# Designing a helical minibinder for a 2'-phosphotransferase

The target, a 2'-phosphotransferase from Saccharomycetales: MSEKRDIQISKALSYLLRHGAAKEKLPMDEQGYVKLSTILSNNRIKTHRATKQDIERIVETNNKKRFTLISRDDGIYICANQGHSLKTINNDNLQKLEPKDFPSQLIHGTTLPKLKLILESGGLSKMNRNHIHFTSNLTNDDANGVVTGIRYNSNILIYLDITKLQNQDEIQFYKSLNDVYLTPGDSNGVLSKEFFFKIVDRKTGQSVI

The starting binder: EAEEELEKLIEPFNEFAKFLKKLIKKAKDPKDKKILKKISKTFLKKALKFIQEVEDEIEEEEFE

Computed backbone of the complex, before any changes:
């Protein structure tokens, strides 16, 4: 099987499950699940002649673990694990974090030009997405050096103040099925920079500020 | 390549944000200062939203 073909199928899956379900008229539940047979008959997937086995392989081998398959009474369903912009998706698939469940660190990846705008704006915003994304561990990546929950070209790391997050109740965090940490932010969709602990260059470990 | 274009797109936003910050600092009239702060906040919100939209399109193109 071609690796290039699998990448193309994965891109189509990601579009459909994160962003395009309403436009493509795919029946999707509130947790973001779509029946696999419906996915396989969608033109974006059919153009690659994708089979159920192709989808199962892609889900299992995806280095960022972008998708989850579940069995239901009437068949197999698939969802994206994070990155949704669809307003109908709720938090029910996500593990709500209690203060005791917080990891030792929460890290957001960005770039230096974007960091300047983030700081001037007052914090991190979910913008068009449902959540702001974080990881707990940079060293728990796969063999390709890919870290789930961080954009691939991130050279700046924002570490959050865990103690401060544990001692407040406005900013709720969740954990996804693929171990990405998520927050919708405050009532304005923002995680204030008052919750930033340190900001470092990813390669050197040196403080940026 | 698309990532390099995104960074070029962001730099003018940073220059304009810096310009607005200087105007706010120089403003003597509290009314003018309040207006400029509102403009700066609105600009930053819209700029970051636009950057996220571009990042989302790049991610869909470079799904590796």
């Amino acid at each position: 099987m071609s690796e290039k073909r699998d990448i193309q199928i994965s891109k189509a899956l990601s579009y459909l499950l994160r962003h395009g379900a309403a436009k493509e008229k795919l029946p999707m539940d509130e947790q973001g699940y779509v029946k696999l047979s419906t996915i396989l008959s969608n033109n974006r997937i059919k153009t690659h002649r994708a089979t159920k086995q192709d989808i199962e392989r892609i889900v299992e081998t995806n280095n960022k673990k972008r998708f989850t398959l579940i069995s239901r009474d009437d068949g197999i369903y698939i969802c994206a694990n994070q990155g949704h912009s669809l307003k109908t998706i709720n938090n029910d698939n996500l593990q709500k974090l209690e203060p005791k469940d917080f990891p030792s660190q929460l890290i957001h990846g960005t770039t230096l030009p974007k960091l300047k705008l983030i700081l001037e704006s007052g914090g991190l915003s979910k913008m068009n997405r449902n959540h702001i994304h974080f990881t707990s561990n940079l060293t728990n990546d796969d063999a390709n050096g890919v870290v789930t929950g961080i954009r691939y070209n991130s050279n700046i790391l924002i570490y959050l103040d865990i103690t401060k997050l544990q001692n407040q109740d406005e900013i709720q965090f969740y954990k996804s099925l693929n171990d990405v940490y998520l927050t919708p932010g405050d009532s304005n969709g923002v995680l204030s920079k008052e919750f930033f602990f340190k900001i470092v260059d990813r390669k050197t470990g040196q403080s940026v500020i | 390549e698309a990532e390099e274009e995104l960074e070029k797109l962001i730099e003018p936003f940073n220059e304009f944000a810096k310009f607005l910050k200087k105007l706010i600092k120089k403003a003597k009239d509290p009314k003018d200062k309040k207006i400029l702060k509102k403009i700066s906040k609105t600009f930053l919100k819209k700029a970051l939203k636009f950057i996220q939209e571009v990042e989302d399109e790049i991610e869909e193109e470079e799904f590796e």

The site centres on a target helix carrying hydrophobic Pro113, Leu117 and Ile118 among charged Lys114, Lys116 and Glu120. Target loops add Lys64, Arg66, Met127, Arg129, Arg151 and Asn153, and a helix near the target's N-terminus adds Ile7, Lys11 and Arg18. The binder has two helices and a short tail.

Every structure and binding outcome here is computed rather than measured. Each variant is built on the current lead, initially the starting binder, and compared with it. Edits always refer to the binder.

## The two binder helices

Problem: Binder Ile10 rests on target Pro113, Leu48 on target Leu117, Ile118 and Met127, Lys49 on target Asn128, and Phe63 on target Lys11, Ser14 and Arg66. What follows from I10V, L48I, K49R and F63V?

Solution: The variant ranks far lower and is dropped. No reliable bound structure emerges. Smaller or differently branched side chains may spoil the hydrophobic fit, but no single edit can be blamed.

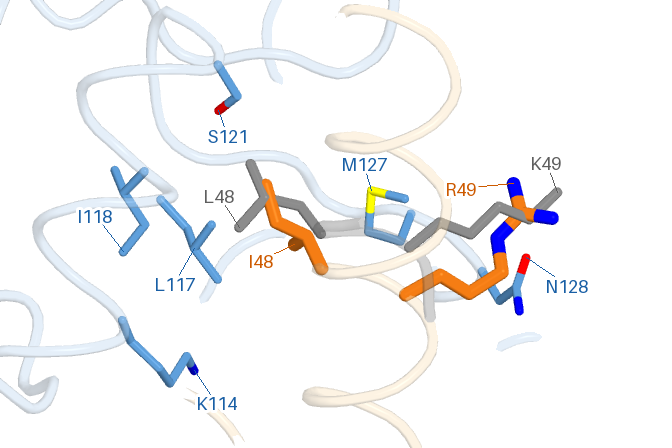
L48I and K49R near target Leu117, Ile118, Met127 and Asn128, with old side chains gray, new ones orange and target residues blue. Throughout, dashed lines are the polar contacts of just the one model drawn; a bond that most other predictions lack is treated as absent in the text.

Problem: What about I10E, A17S, E55N and E62W? Binder Ile10 meets target Pro113, Glu55 pairs with target Lys114 and contacts Arg151, Ala17 grazes target Leu117, and Glu62 grazes target Lys11 and Tyr152.

Solution: Predicted affinity is much lower, so the starting binder stays. The model cannot place this variant with confidence. Putting a charge against proline and removing a salt bridge are both plausible costs.

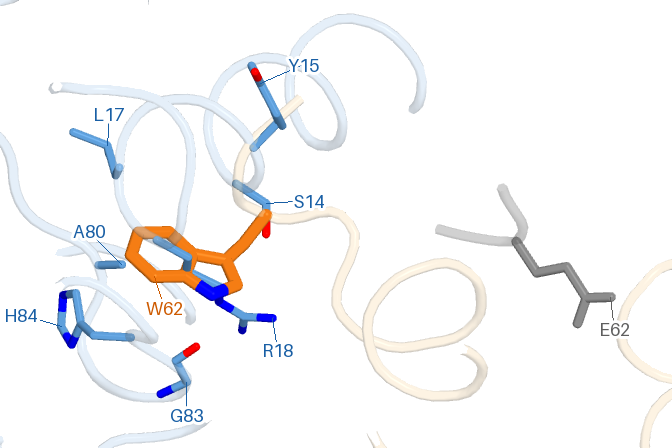
E62W, overlaid on the earlier pose, near target Tyr15, Arg18 and His84.

Problem: Binder Glu3, early in the first helix, lies against target Asn153. What does E3W do?

Solution: The variant is predicted to bind more tightly and becomes the current lead. Trp3 contacts target Arg151 as well as Asn153. A broad aromatic ring suits an arginine side chain, which probably outweighs losing binder Glu55's backbone hydrogen bond to Arg151 and Glu59's salt bridge to target Arg18.

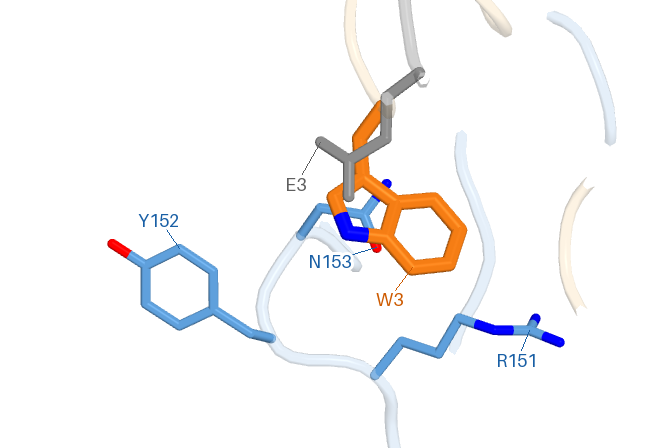
E3W beside target Arg151, Tyr152 and Asn153.

Problem: Binder Asn14 hydrogen-bonds to target Pro113's backbone and touches Lys116 and Leu117. Binder Ala17 grazes target Leu117, Ser40 has no steady partner, and Gln52 meets target Met127 and Asn128's backbone. How do N14V, A17V, S40K and Q52N fare?

Solution: This variant ranks higher, and all four edits carry forward. Val14 covers target Pro113, Lys116 and Leu117, while Val17 reaches target Glu120. Lys40 forms a salt bridge with Glu120, and Asn52 hydrogen-bonds to target Lys114. Better packing and charge pairing may both help, although their shares cannot be separated.

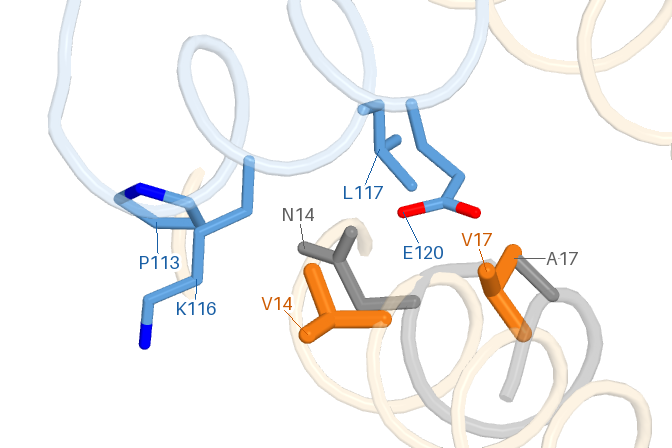
N14V and A17V facing target Pro113, Lys116, Leu117 and Glu120.

Problem: Binder Ile10 now sits against target Pro113 and Lys114. What is the effect of I10F?

Solution: The edit is predicted to weaken binding and is discarded. Phe10 only brushes Pro113, and a new hydrogen bond from binder Glu7 to target Asn155 does not compensate. The rigid ring seems to fit less well than isoleucine, so a larger side chain need not mean more contact.

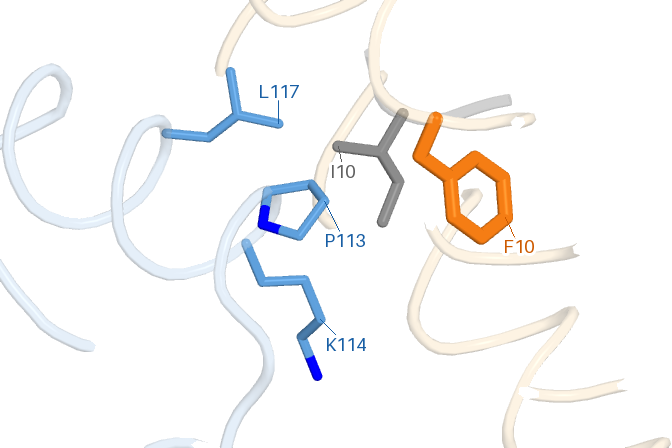
I10F near target Pro113, Lys114 and Leu117.

## The tail and the helix faces

Problem: Binder Glu62, in the tail, has no lasting target contact. What happens with E62G?

Solution: The ranking is essentially unchanged, and the current lead stays. Gly62 grazes target Ile7, while binder Phe63 loses its contacts with target Ile7 and Lys11. Those tail contacts apparently contribute little.

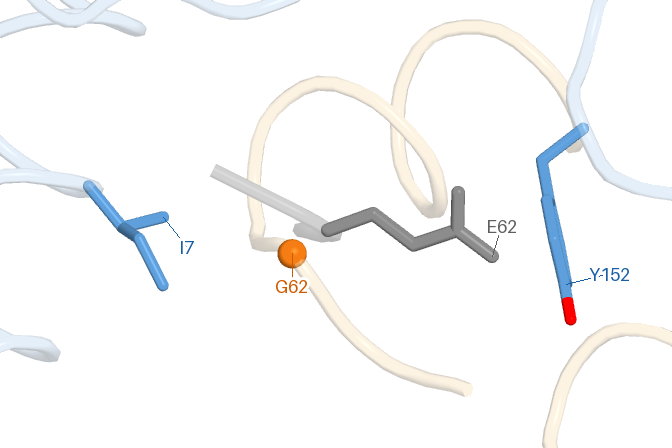
E62G with target Ile7 and Tyr152.

Problem: Binder Val14 covers target Pro113, Lys116 and Leu117, Lys40 pairs with target Glu120, and Glu61 and Glu64 pair with target Lys11. What comes of V14A, K40L, E61L and E64N?

Solution: The variant is predicted to bind more weakly and is set aside. Ala14 keeps only Lys116, Leu40 has no steady partner, and Leu61 and Asn64 merely skim the target. Lost packing, lost salt bridges or both could be responsible.

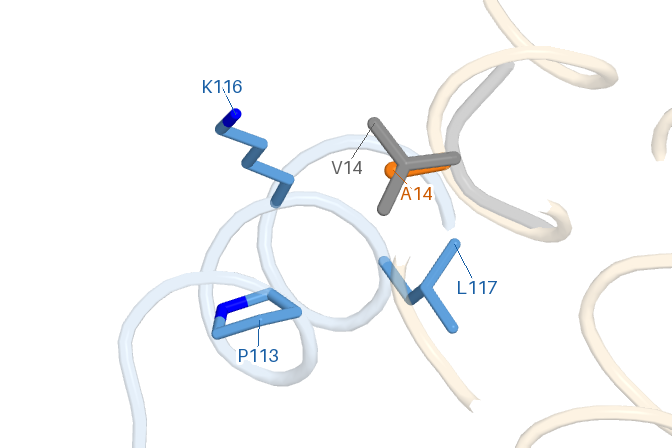
V14A opposite target Pro113, Lys116 and Leu117.

Problem: Consider K40E, L44I, E60M and F63Y. Binder Lys40 pairs with target Glu120, Leu44 lies on target Leu117, Glu120 and Ser121, Glu60 grazes target Lys11 and His19, and Phe63 meets target Ile7, Ser10, Lys11 and Arg66. How does the variant compare?

Solution: It ranks lower and is not kept. Met60 gains contact with Lys11, and Tyr63 adds hydrogen bonds to target Asn62 and Arg66. However, Glu40 puts a like charge beside Glu120, and both Ile44 and binder Phe13 lose Leu117. Losses at the central helix probably outweigh gains at the edge.

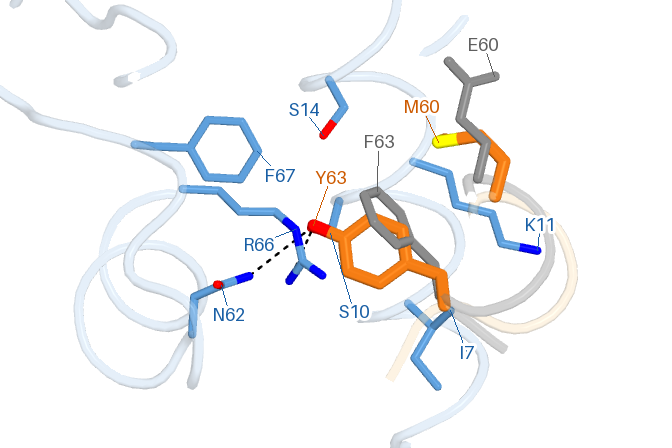
F63Y and E60M near target Ile7, Lys11, Asn62 and Arg66.

Problem: Binder Glu64, at the C-terminus, forms a salt bridge with target Lys11. What does E64V change?

Solution: Predicted affinity is about the same, leaving the current lead in place. Val64 hardly touches the target, while binder Glu59 picks up target Lys64 and binder Glu60 settles against Lys11. The terminal salt bridge seems dispensable, perhaps because neighbours compensate.

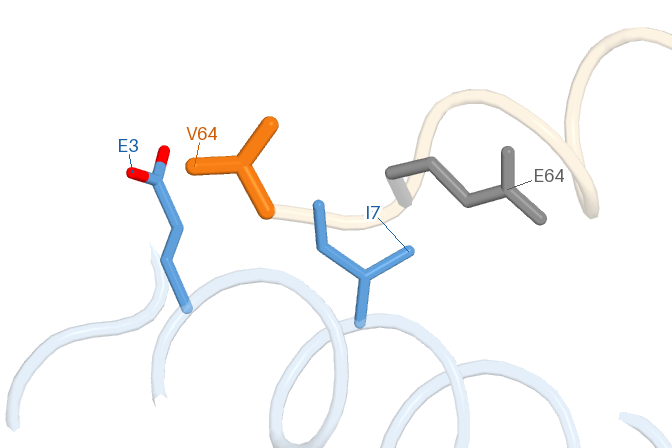
E64V, with the old binder overlaid on the new pose, near target Glu3 and Ile7.

Problem: Binder Glu53 grazes target Asn128, Glu62 has no steady partner, Phe63 meets target Ile7, Ser10, Lys11 and Arg66, and Glu64 pairs with target Lys11. What results from E53D, E62G, F63W and E64K?

Solution: Together they are predicted to strengthen binding, and this variant becomes the current lead. None of the new residues holds a target contact, though binder Glu57 gains a salt bridge to Lys11. The contacts do not clearly explain the gain. E62G alone was neutral, so it is unlikely to be the sole cause.

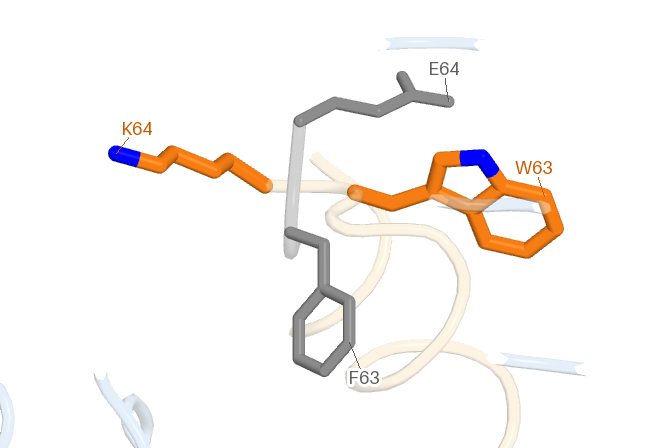
F63W and E64K, with the old binder overlaid on the new pose and no target residue close enough to draw.

## Around target Leu117 and Arg151

Problem: Binder Leu9, in the first helix, makes no steady target contact. How does L9I fare?

Solution: It ranks about level and is not adopted. Ile9 also stays clear of the target, so this conservative swap probably leaves the interface undisturbed.

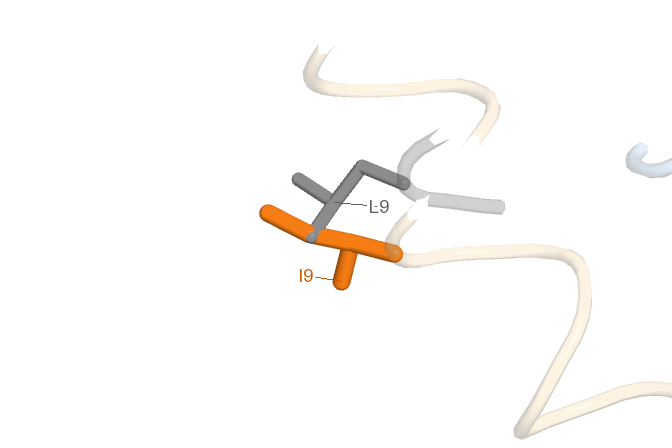
L9I, with no target residue near enough to show.

Problem: Binder Phe13 touches target Leu117, and Ile51 touches target Lys114. Binder Glu55 pairs with target Lys114 and Arg151, and Asp56 with target Arg129 and Arg151. What follows from F13M, I51L, E55Q and D56P?

Solution: The variant is predicted to bind far more weakly and is dropped. It yields no trustworthy pose. Removing the acids that face this basic patch is a likely cost, and proline may distort the second helix, but neither effect is isolated.

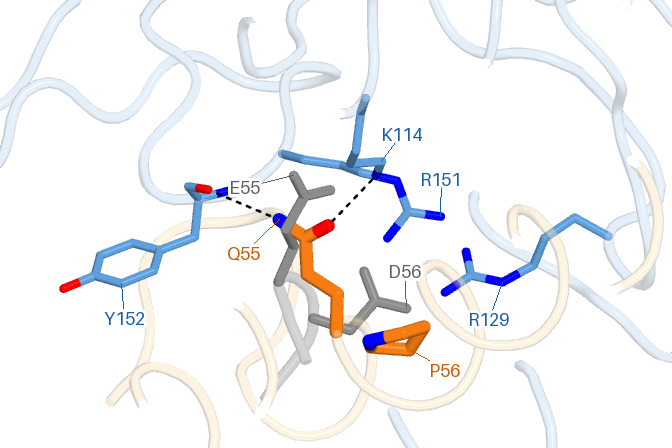
E55Q and D56P near target Lys114, Arg129 and Arg151.

Problem: With binder Phe13 resting on target Leu117, what does F13Q do alone?

Solution: Predicted affinity hardly moves, and the current lead keeps Phe13. Gln13 only grazes Leu117. The ring seems inessential, perhaps because binder Val14, Leu44 and Leu48 also cover that leucine.

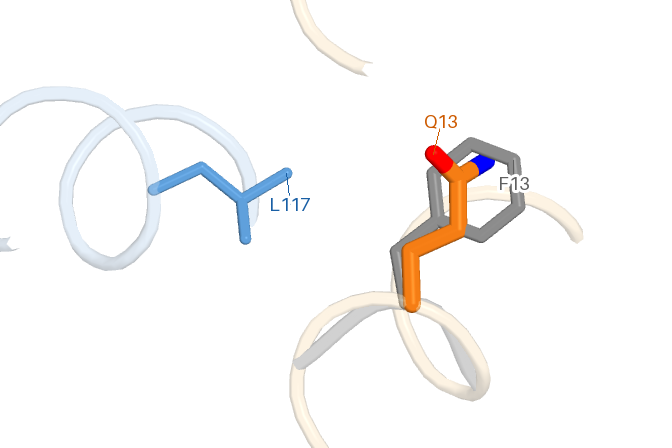
F13Q beside target Leu117.

Problem: Binder Glu7 touches target Pro113, Ile10 touches target Pro113 and Lys114, Lys40 pairs with target Glu120, and Glu60 skims the target helix around Lys11. How do E7L, I10A, K40Y and E60D compare?

Solution: The variant ranks far lower and is discarded. Leu7 leaves Pro113, Ala10 keeps its partners with less surface, Tyr40 offers Glu120 a hydrogen bond instead of a salt bridge, and Asp60 grazes Lys11. Binder Trp3 also loses target Arg151, Leu48 loses Lys114 and Glu57 loses Lys11, suggesting a general loosening.

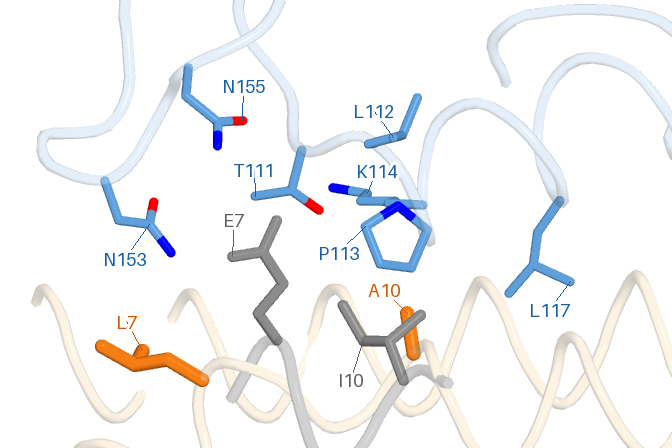
I10A and E7L near target Pro113, Lys114 and Asn153.

Problem: Binder Glu4, next to Trp3, has no regular target partner. What is the effect of E4D?

Solution: There is no appreciable change in rank, so Glu4 stays. Asp4 just brushes target Asn153. With the charge preserved and so little contact, side-chain length probably matters little here.

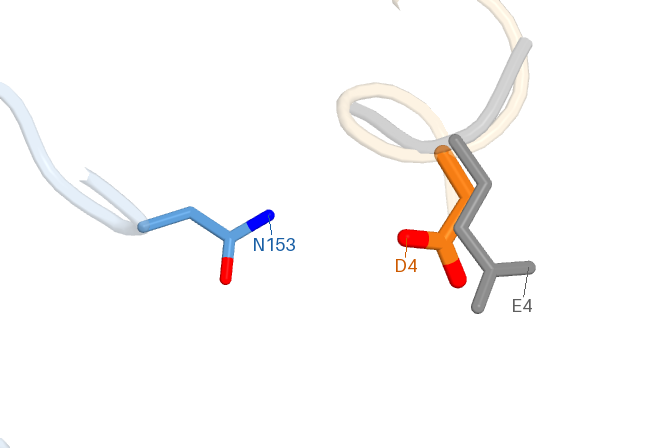
E4D near target Asn153.

Problem: Binder Glu55 lies against target Lys114 and Arg151 and forms salt bridges with both. What happens with E55W?

Solution: Predicted affinity is lower, and the edit is not kept. Trp55 still touches both, adds target Thr110 and Thr111, and hydrogen-bonds to target Tyr152's backbone. Yet the salt bridges vanish, and binder Trp3 and Glu59 lose their hold on Arg151. Charge pairing appears to be worth more here than extra surface.

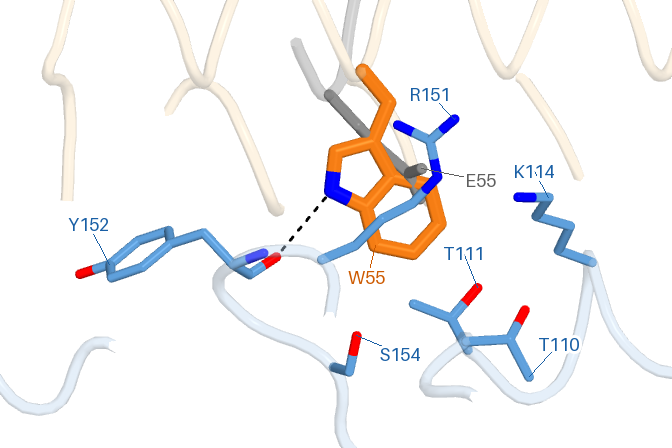
E55W among target Thr110, Thr111, Lys114, Arg151 and Tyr152.

Problem: Binder Val17 sits against target Glu120. What does V17Y do?

Solution: The variant is predicted to bind much more weakly, so Val17 stays. Tyr17 reaches target Leu117, Glu120 and Ser121, but binder Phe13 loses Leu117, Val14 loses target Pro113 and Lys40 no longer lies against Glu120. The bulky ring probably wedges its neighbours away from the target.

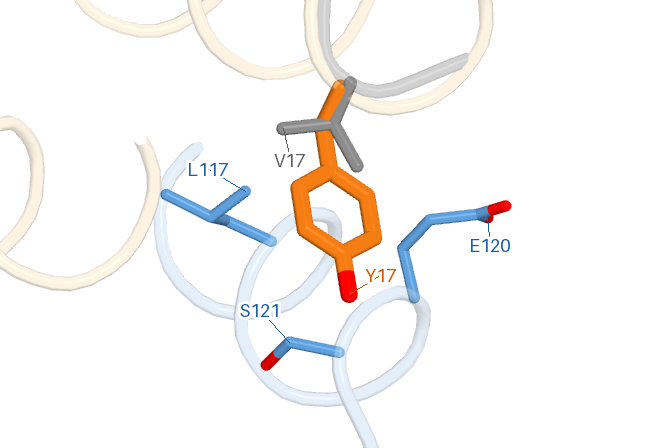
V17Y, with the old binder overlaid on the new pose, facing target Leu117, Glu120 and Ser121.

## What this target wants

The best design carries E3W, N14V, A17V, S40K, Q52N, E53D, E62G, F63W and E64K. It ranks far higher than the start, and its interface is predicted with confidence.

Its sequence: EAWEELEKLIEPFVEFVKFLKKLIKKAKDPKDKKILKKIKKTFLKKALKFINDVEDEIEEEGWK

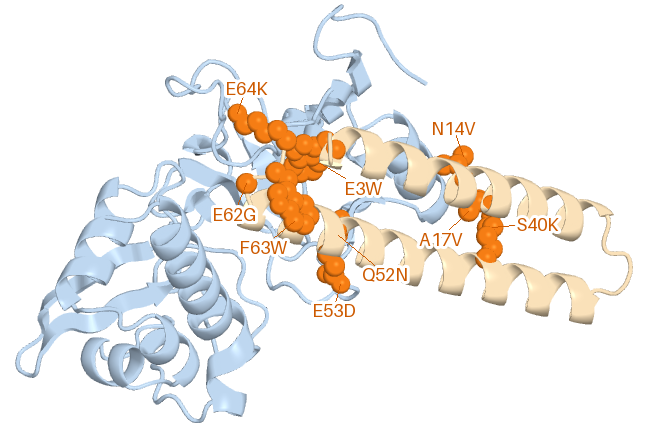
The whole final complex, with the target pale blue, the binder pale orange and side chains that differ from the start as orange spheres.

The predictions favor closely fitting aliphatic side chains on the target helix around Pro113 and Leu117, supplied by binder Ile10, Val14, Val17, Leu44, Leu48 and Ile51. They also favor complementary charges: binder Lys21 and Lys40 beside target Glu120, and binder Glu55, Asp56 and Glu59 facing the basic patch around target Arg151. Much of this rests on modelled contacts and combined edits. The clearest single gain is tryptophan at binder position 3, against target Arg151 and Asn153.

Binder positions 4, 9, 13, 62 and 64 tolerate the single edits tried, and the tail seems not to need target contact. The predictions argue against large aromatic rings at binder positions 10, 17 and 55 and, less directly, against an acid at 40 or a proline at 56. Above all, they disfavor new contacts that cost the existing packing and salt bridges around target Leu117, Glu120 and Arg151.